The binder covers an acidic helix at the start of its target, a colicin D immunity protein domain-containing protein from Campylobacteraceae, and reaches the edge of a later helix. Glutamates and an aspartate surround a tyrosine and two leucines on this surface.

Target sequence: MTYDELELEAYLLEILEEYKNFDNMDDEELYELMSNVASYMDDDYEEAYEYVTQFGPIDKKRILALDLPR

Starting design, an 86-residue minibinder: DEWRRELARVRRFIRILRRLPRVPRRTYRIGQRAFQIERRELEELLAAAEAGGSSPELRERIRYQASIVDALERVLDRIERRRRRR

Predicted complex (target, then binder):
Amino acid sequence: MTYDELELEAYLLEILEEYKNFDNMDDEELYELMSNVASYMDDDYEEAYEYVTQFGPIDKKRILALDLPR
Amino acid sequence: DEWRRELARVRRFIRILRRLPRVPRRTYRIGQRAFQIERRELEELLAAAEAGGSSPELRERIRYQASIVDALERVLDRIERRRRRR
């Protein structure tokens, strides 16, 4: 366990406390969420998606439509 | 200042655990791991103070570390008791 892991866990829980689920976030908010998480993972957006979806589902097609950096 | 920033992250995590009505199982497990790590760190700090005497900074660090370990233990105990009632 690292302190980055605690920080990410707290961040995701606060997001869900506010939005209840990821479907209530608009695309700009979801883009920002993905970018923030990816910054802890050497900008690996695939790893970020896998991590974020442990907290709730996100349609893969929606993620692809965001056109996140590769 | 590294240890202060690290403990501030743990404190923020504890505050979230305190206000969540239902804590996910994964979050509880992360909390248990954090508790074991921070308790071991406290033990190492106490041993260092015994071995070489303590400075004001070491005493402050021990005080803060101990308060975090205690708070984390208390919140995890409460979560476990609530899980058993369900």

The binder meets the target with its first two helices and the loop between them. Nothing here is measured: the structures are computed, and every effect on binding is a prediction drawn from them. Each trial alters the working design, the best one so far.

Trial 1 makes E6T and R33M. Binder E6, in helix 1, rests against target Y3, while R33, in helix 2, grazes target M1. The result is a predicted loss. The variant cannot be placed reliably, so no contacts show which change is responsible, and neither is kept.

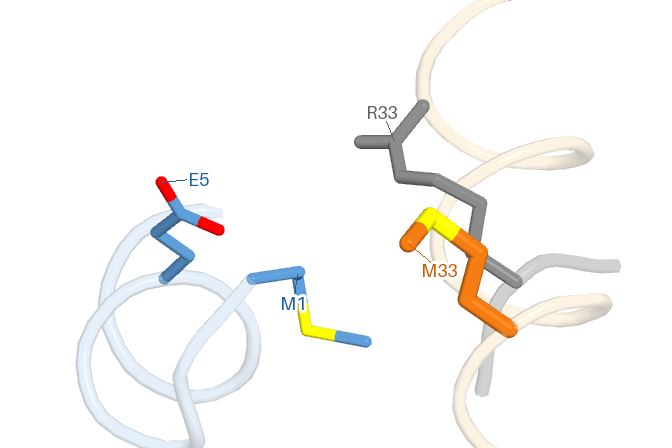
R33M near target M1 and E5, with the old side chain gray, the new one orange and target residues blue. Throughout, dashed lines are the polar contacts of just the one model drawn; a bond that most other predictions lack is treated as absent in the text.

Trial 2 combines I16L, R19V and L20A around the end of helix 1. Binder I16 touches target A10, L13 and E14, R19 forms a salt bridge with target E17, and L20 leans on target L13. The modelled interface deteriorates, leaving no dependable pose. Removing a positive charge and trimming the cover over target L13 may both contribute.

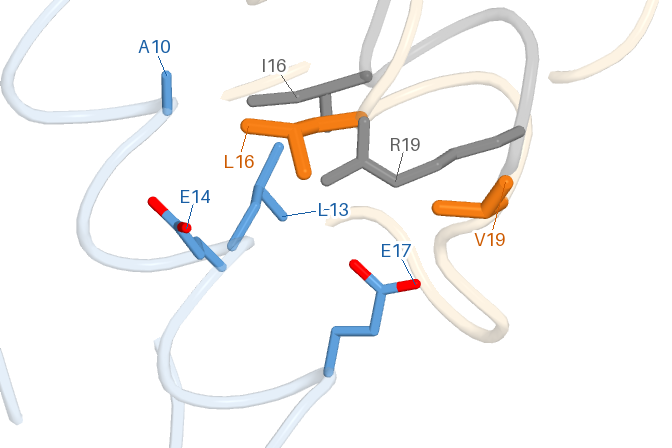
I16L and R19V beside target A10, L13, E14 and E17.

Trial 3 is T27S alone, early in helix 2. The threonine hydrogen-bonds to target E9 and lies against both it and target L13. This brings a predicted gain, and S27 enters the working design. Serine keeps the bond and packing with E9 but leaves L13, while binder L20 now reaches target E17. Shedding the methyl group probably lets this region settle while preserving the useful hydroxyl.

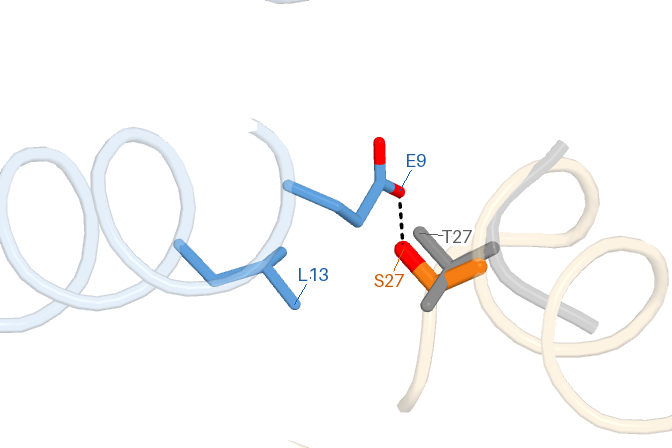
T27S with target E9 and L13.

Trial 4 changes helix 1 with E6K, V10A and F13Y. Binder E6 touches target Y3, V10 spans target Y3 and L6, and F13 covers target L6 and E9. A large predicted loss follows, and the binder's placement becomes uncertain. The reversed charge, reduced hydrophobic bulk or added hydroxyl could each be responsible.

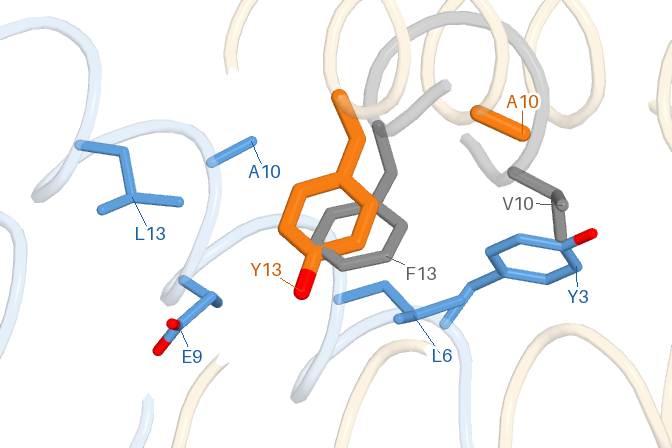
F13Y and V10A among target Y3, L6, E9, A10 and L13.

Trial 5 introduces R9K, I16V and R61H. Binder R9 lies on target Y3 and pairs with target D4 and E7; I16 touches target A10, L13 and E14; R61, in helix 3, has no lasting contact. The modelled interface improves, and all three changes carry forward. K9 keeps its predecessor's contacts and adds packing against target E7. V16 gives up target A10, which binder R12 now touches, while binder I30 and R33 leave target M1. H61 makes no steady contact, so the shorter side chains in helix 1 are the likelier cause, though neither is isolated.

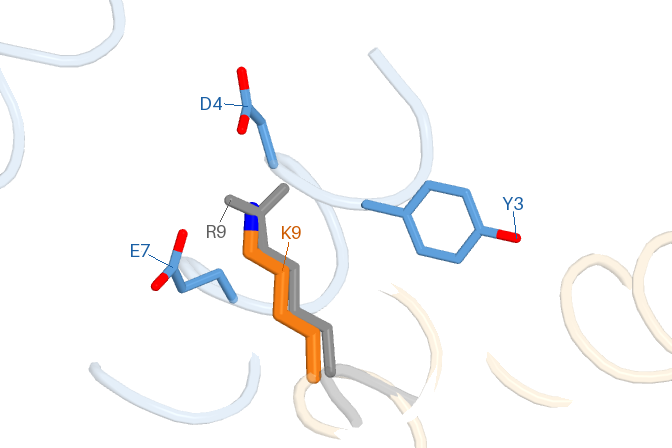
R9K facing target Y3, D4 and E7.

Trial 6 makes S27I, A34L and H61R. Binder S27 hydrogen-bonds to target E9, A34 in helix 2 sits against target L6, and H61 has no regular partner. The modelled interface deteriorates sharply, with no trustworthy pose. Isoleucine removes the hydroxyl and adds bulk where a smaller residue was favored, making it a plausible but unproven cause.

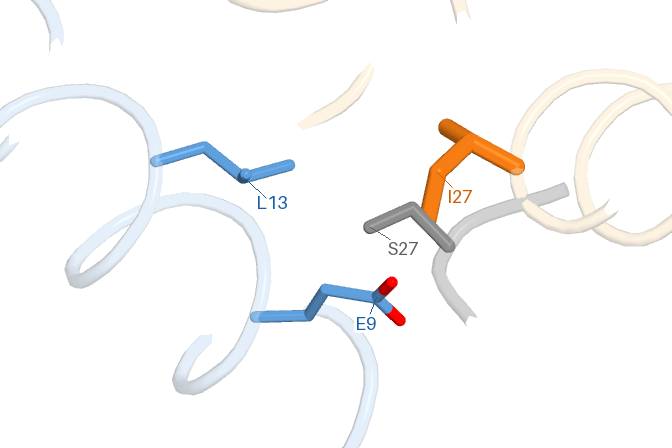
S27I next to target E9 and L13.

Trial 7 brings together E6M, V16H and E38V. Both binder glutamates touch target Y3, with E38 in helix 2 also hydrogen-bonding to it, and V16 contacts target L13 and E14. The predicted loss is large, and no clear binding arrangement emerges. Valine cannot supply that side-chain hydrogen bond, and a polar histidine may fit poorly against the target leucine.

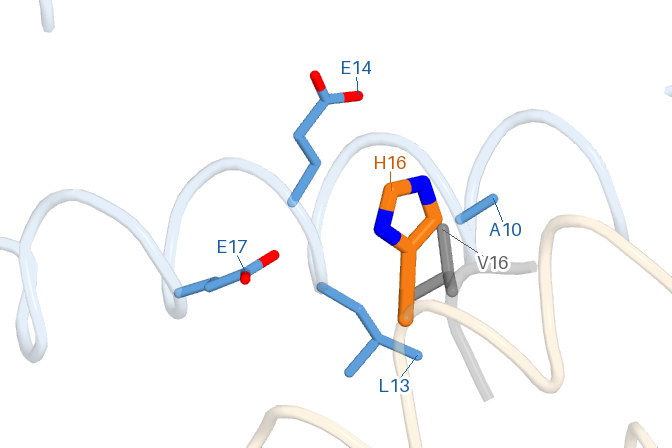
V16H alongside target A10, L13, E14 and E17.

Trial 8 tests E6V, F13I and R26W. Binder E6 meets target Y3, and F13 meets target L6 and E9. R26, in helix 2, links two target helices through a salt bridge to E9, a hydrogen bond to Q54 and packing against F55. The outcome is a large predicted loss without a reliable pose. Tryptophan cannot replace the charge pair, although losing the flat ring of F13 may matter too.

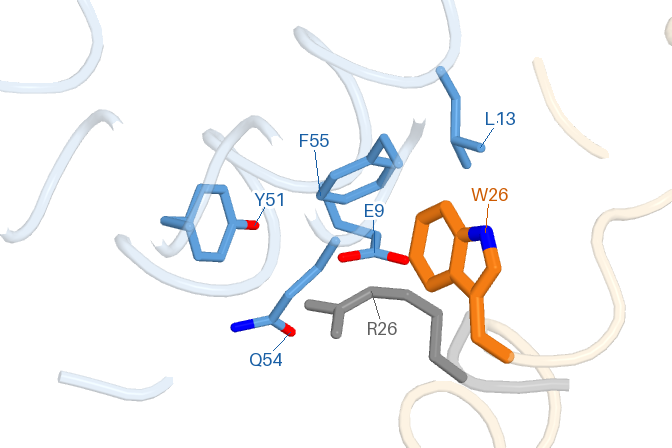
R26W overlaid on the earlier design's pose, with target E9, L13, Y51, Q54 and F55.

Trial 9 pairs R19H with A34L. Binder R19 currently forms salt bridges with target E14 and E17, and A34 touches target L6. Here the modelled interface deteriorates. L34 still meets target L6, but H19 holds no steady contact and binder S27 loses its packing against target E9. The missing salt bridges are a likely cost, possibly alongside crowding by the leucine.

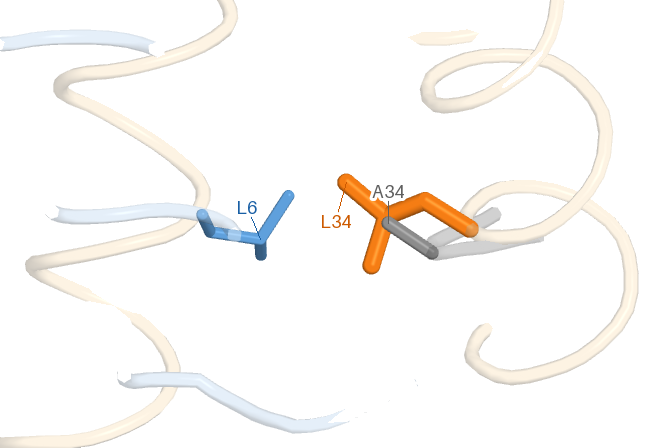
A34L beside target L6.

Trial 10 makes R12H and E38D. Binder R12, in helix 1, lies over target A10 and pairs with target E14, while E38 hydrogen-bonds to target Y3. Together they give a large predicted loss, and the binder's position is unresolved. Both replacements may be too short to reach their partners, and histidine is mostly uncharged at neutral pH.

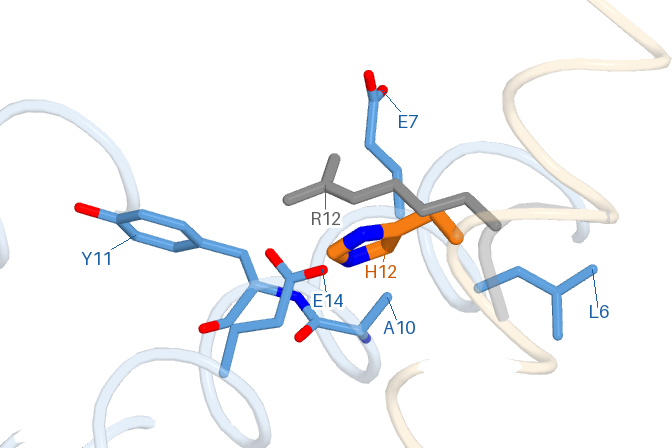
R12H superimposed on the earlier design's pose, near target L6, E7, A10, Y11 and E14.

Trial 11 combines P24I and R26L. The binder's loop proline rests on target L13, and R26 engages target E9, Q54 and F55. The modelled interface deteriorates badly and offers no dependable contacts. As in trial 8, suspicion falls on losing the arginine, but replacing proline could also loosen the loop.

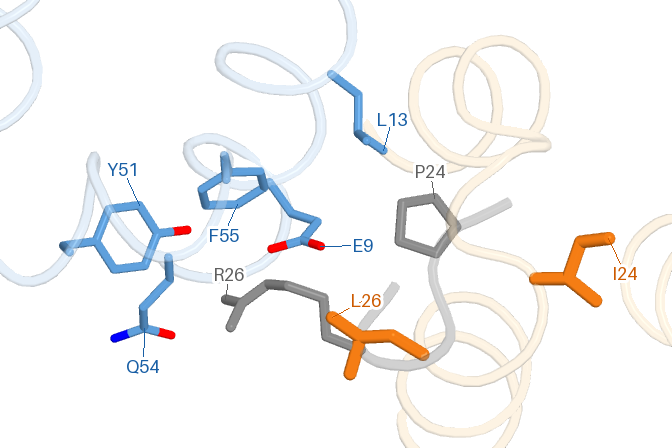
R26L and P24I laid over the earlier design's pose, with target E9, L13, Y51, Q54 and F55.

Trial 12 takes R19H by itself, replacing the binder arginine that pairs with target E14 and E17. It produces a predicted loss. H19 finds no stable partner, although binder I30 and R33 regain target M1. This change is therefore unfavorable even without A34L, probably because the glutamates call for a long, positive side chain.

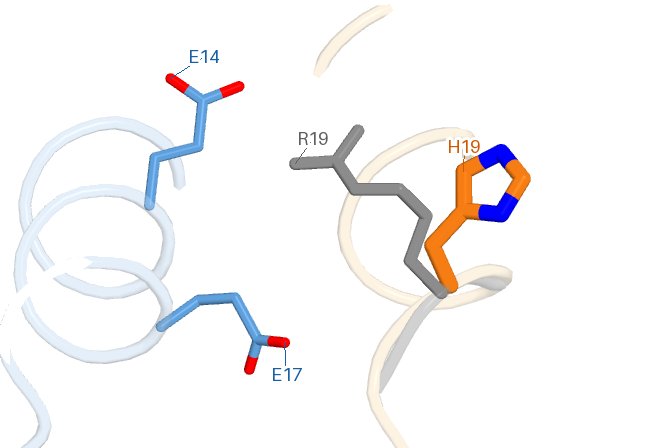
R19H opposite target E14 and E17.

Trial 13 changes helix 2 with I30L and I37H. Binder I30 touches target E9, while I37 has no consistent contact at this stage. The pair yields a predicted gain and joins the working design. L30 lies across target E5, L6 and E9, and H37 meets target M1 and Y3. Broader coverage of the target's N-terminal end probably helps, though the two contributions cannot be separated.

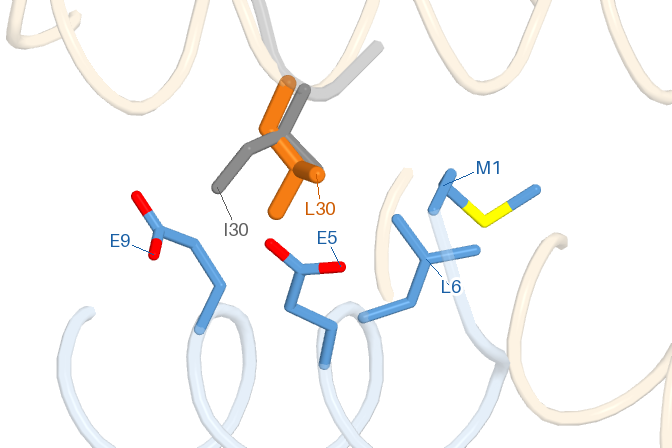
I30L among target M1, E5, L6 and E9.

Trial 14 introduces E6L, A34M and H37I. Binder E6 touches target Y3, A34 touches target M1 and L6, and H37 touches target M1 and Y3. The modelled interface deteriorates greatly. The new leucine stays on target Y3 and M34 meets target T2, Y3 and L6, but I37 only brushes the target. Binder K9 loses target Y3 and its salt bridge to D4, and binder R26 stops packing against target Q54. The bulkier methionine may displace the binder, though the other changes could share the blame.

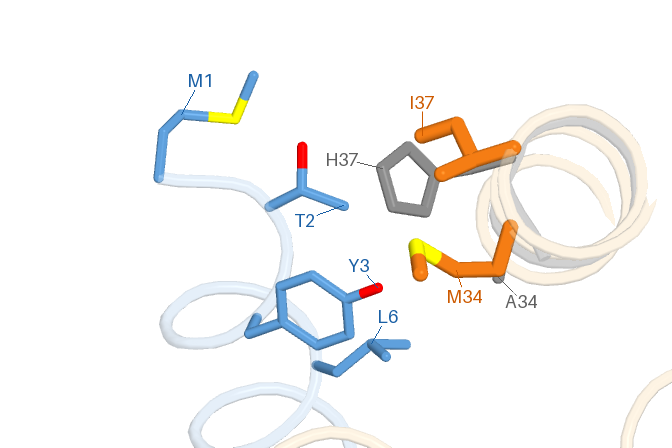
A34M and H37I with target M1, T2, Y3 and L6.

Trial 15 makes L7M and V10L in helix 1. Binder L7 has no steady contact, while V10 sits against target Y3 and L6. A predicted loss results. M7 reaches target Y3 and L10 keeps both of valine's partners, while binder A34 loses target M1. These contacts do not clearly explain the outcome.

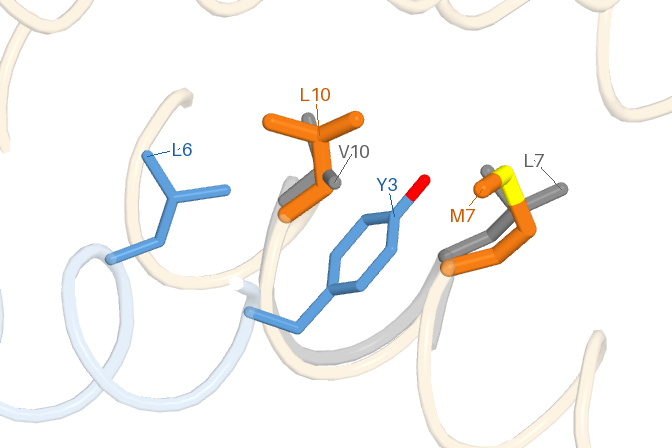
V10L and L7M near target Y3 and L6.

Trial 16 alters helix 2 with R26G, L30M and H37M. Binder R26 engages target E9, Q54 and F55; L30 covers target E5, L6 and E9; H37 meets target M1 and Y3. The predicted loss is large, with no convincing placement. Glycine removes all of the arginine's side-chain interactions and may weaken the helix, but the methionines cannot be cleared.

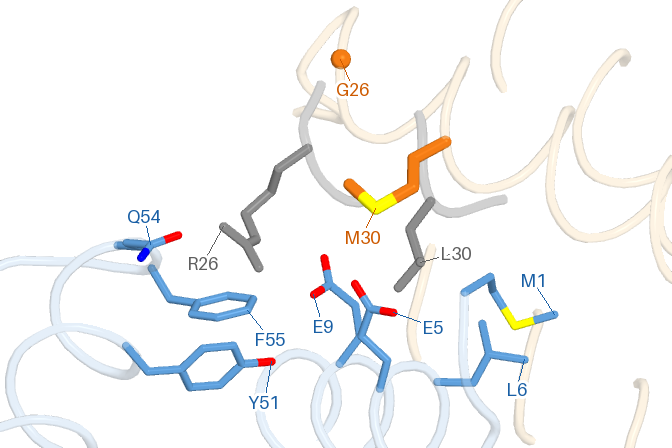
L30M and R26G overlaid on the earlier design's pose, with target M1, E5, L6, E9, Y51, Q54 and F55.

Trial 17 pairs E6A with L20F. Binder E6 rests on target Y3, and the loop residue L20 on target L13 and E17. The modelled interface deteriorates. Both replacements keep those partners, F20 adds target L16, and binder V16 picks up target A10, while binder R26 loses its packing against target Q54. The larger ring may shift the loop, but the contacts alone leave the cause unclear.

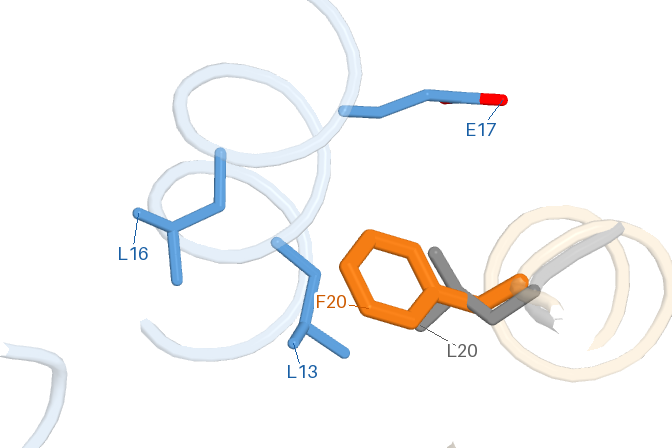
L20F beside target L13, L16 and E17.

The best design overall comes from trial 13. It carries R9K, I16V, T27S, I30L, I37H and R61H, and represents a large predicted gain over the start, with a confidently modelled interface.

Final sequence: DEWRRELAKVRRFIRVLRRLPRVPRRSYRLGQRAFQHERRELEELLAAAEAGGSSPELREHIRYQASIVDALERVLDRIERRRRRR

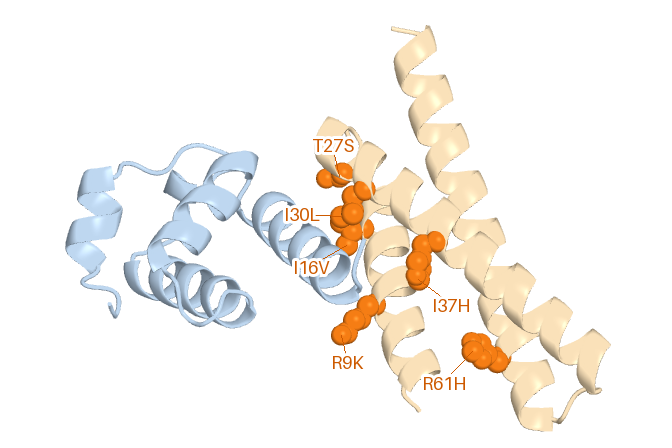
The whole final complex, with the target pale blue, the binder pale orange and side chains that differ from the start as orange spheres.

For this target, the predictions favor long, positive side chains around a compact hydrophobic center. Binder K9 pairs with target D4 and E7, R12 with target E14, R19 with target E17, R26 with target E9, and R33 with target E5. Only R19 is tested alone, but every variant replacing R26, which also reaches target Q54 and F55, shows a large predicted loss.

In the center, binder V10, F13, L30 and a small A34 surround target L6, while binder V16, L20 and P24 cover target L13. The predictions also favor a small hydroxyl side chain at binder position 27 for target E9, and the best design meets target Y3 with E6, the H37 ring and a hydrogen bond from E38. They argue against neutralizing the salt bridges or shortening E38, and against extra bulk at binder positions 10, 20, 27 and 34, though most of that evidence comes from combined changes.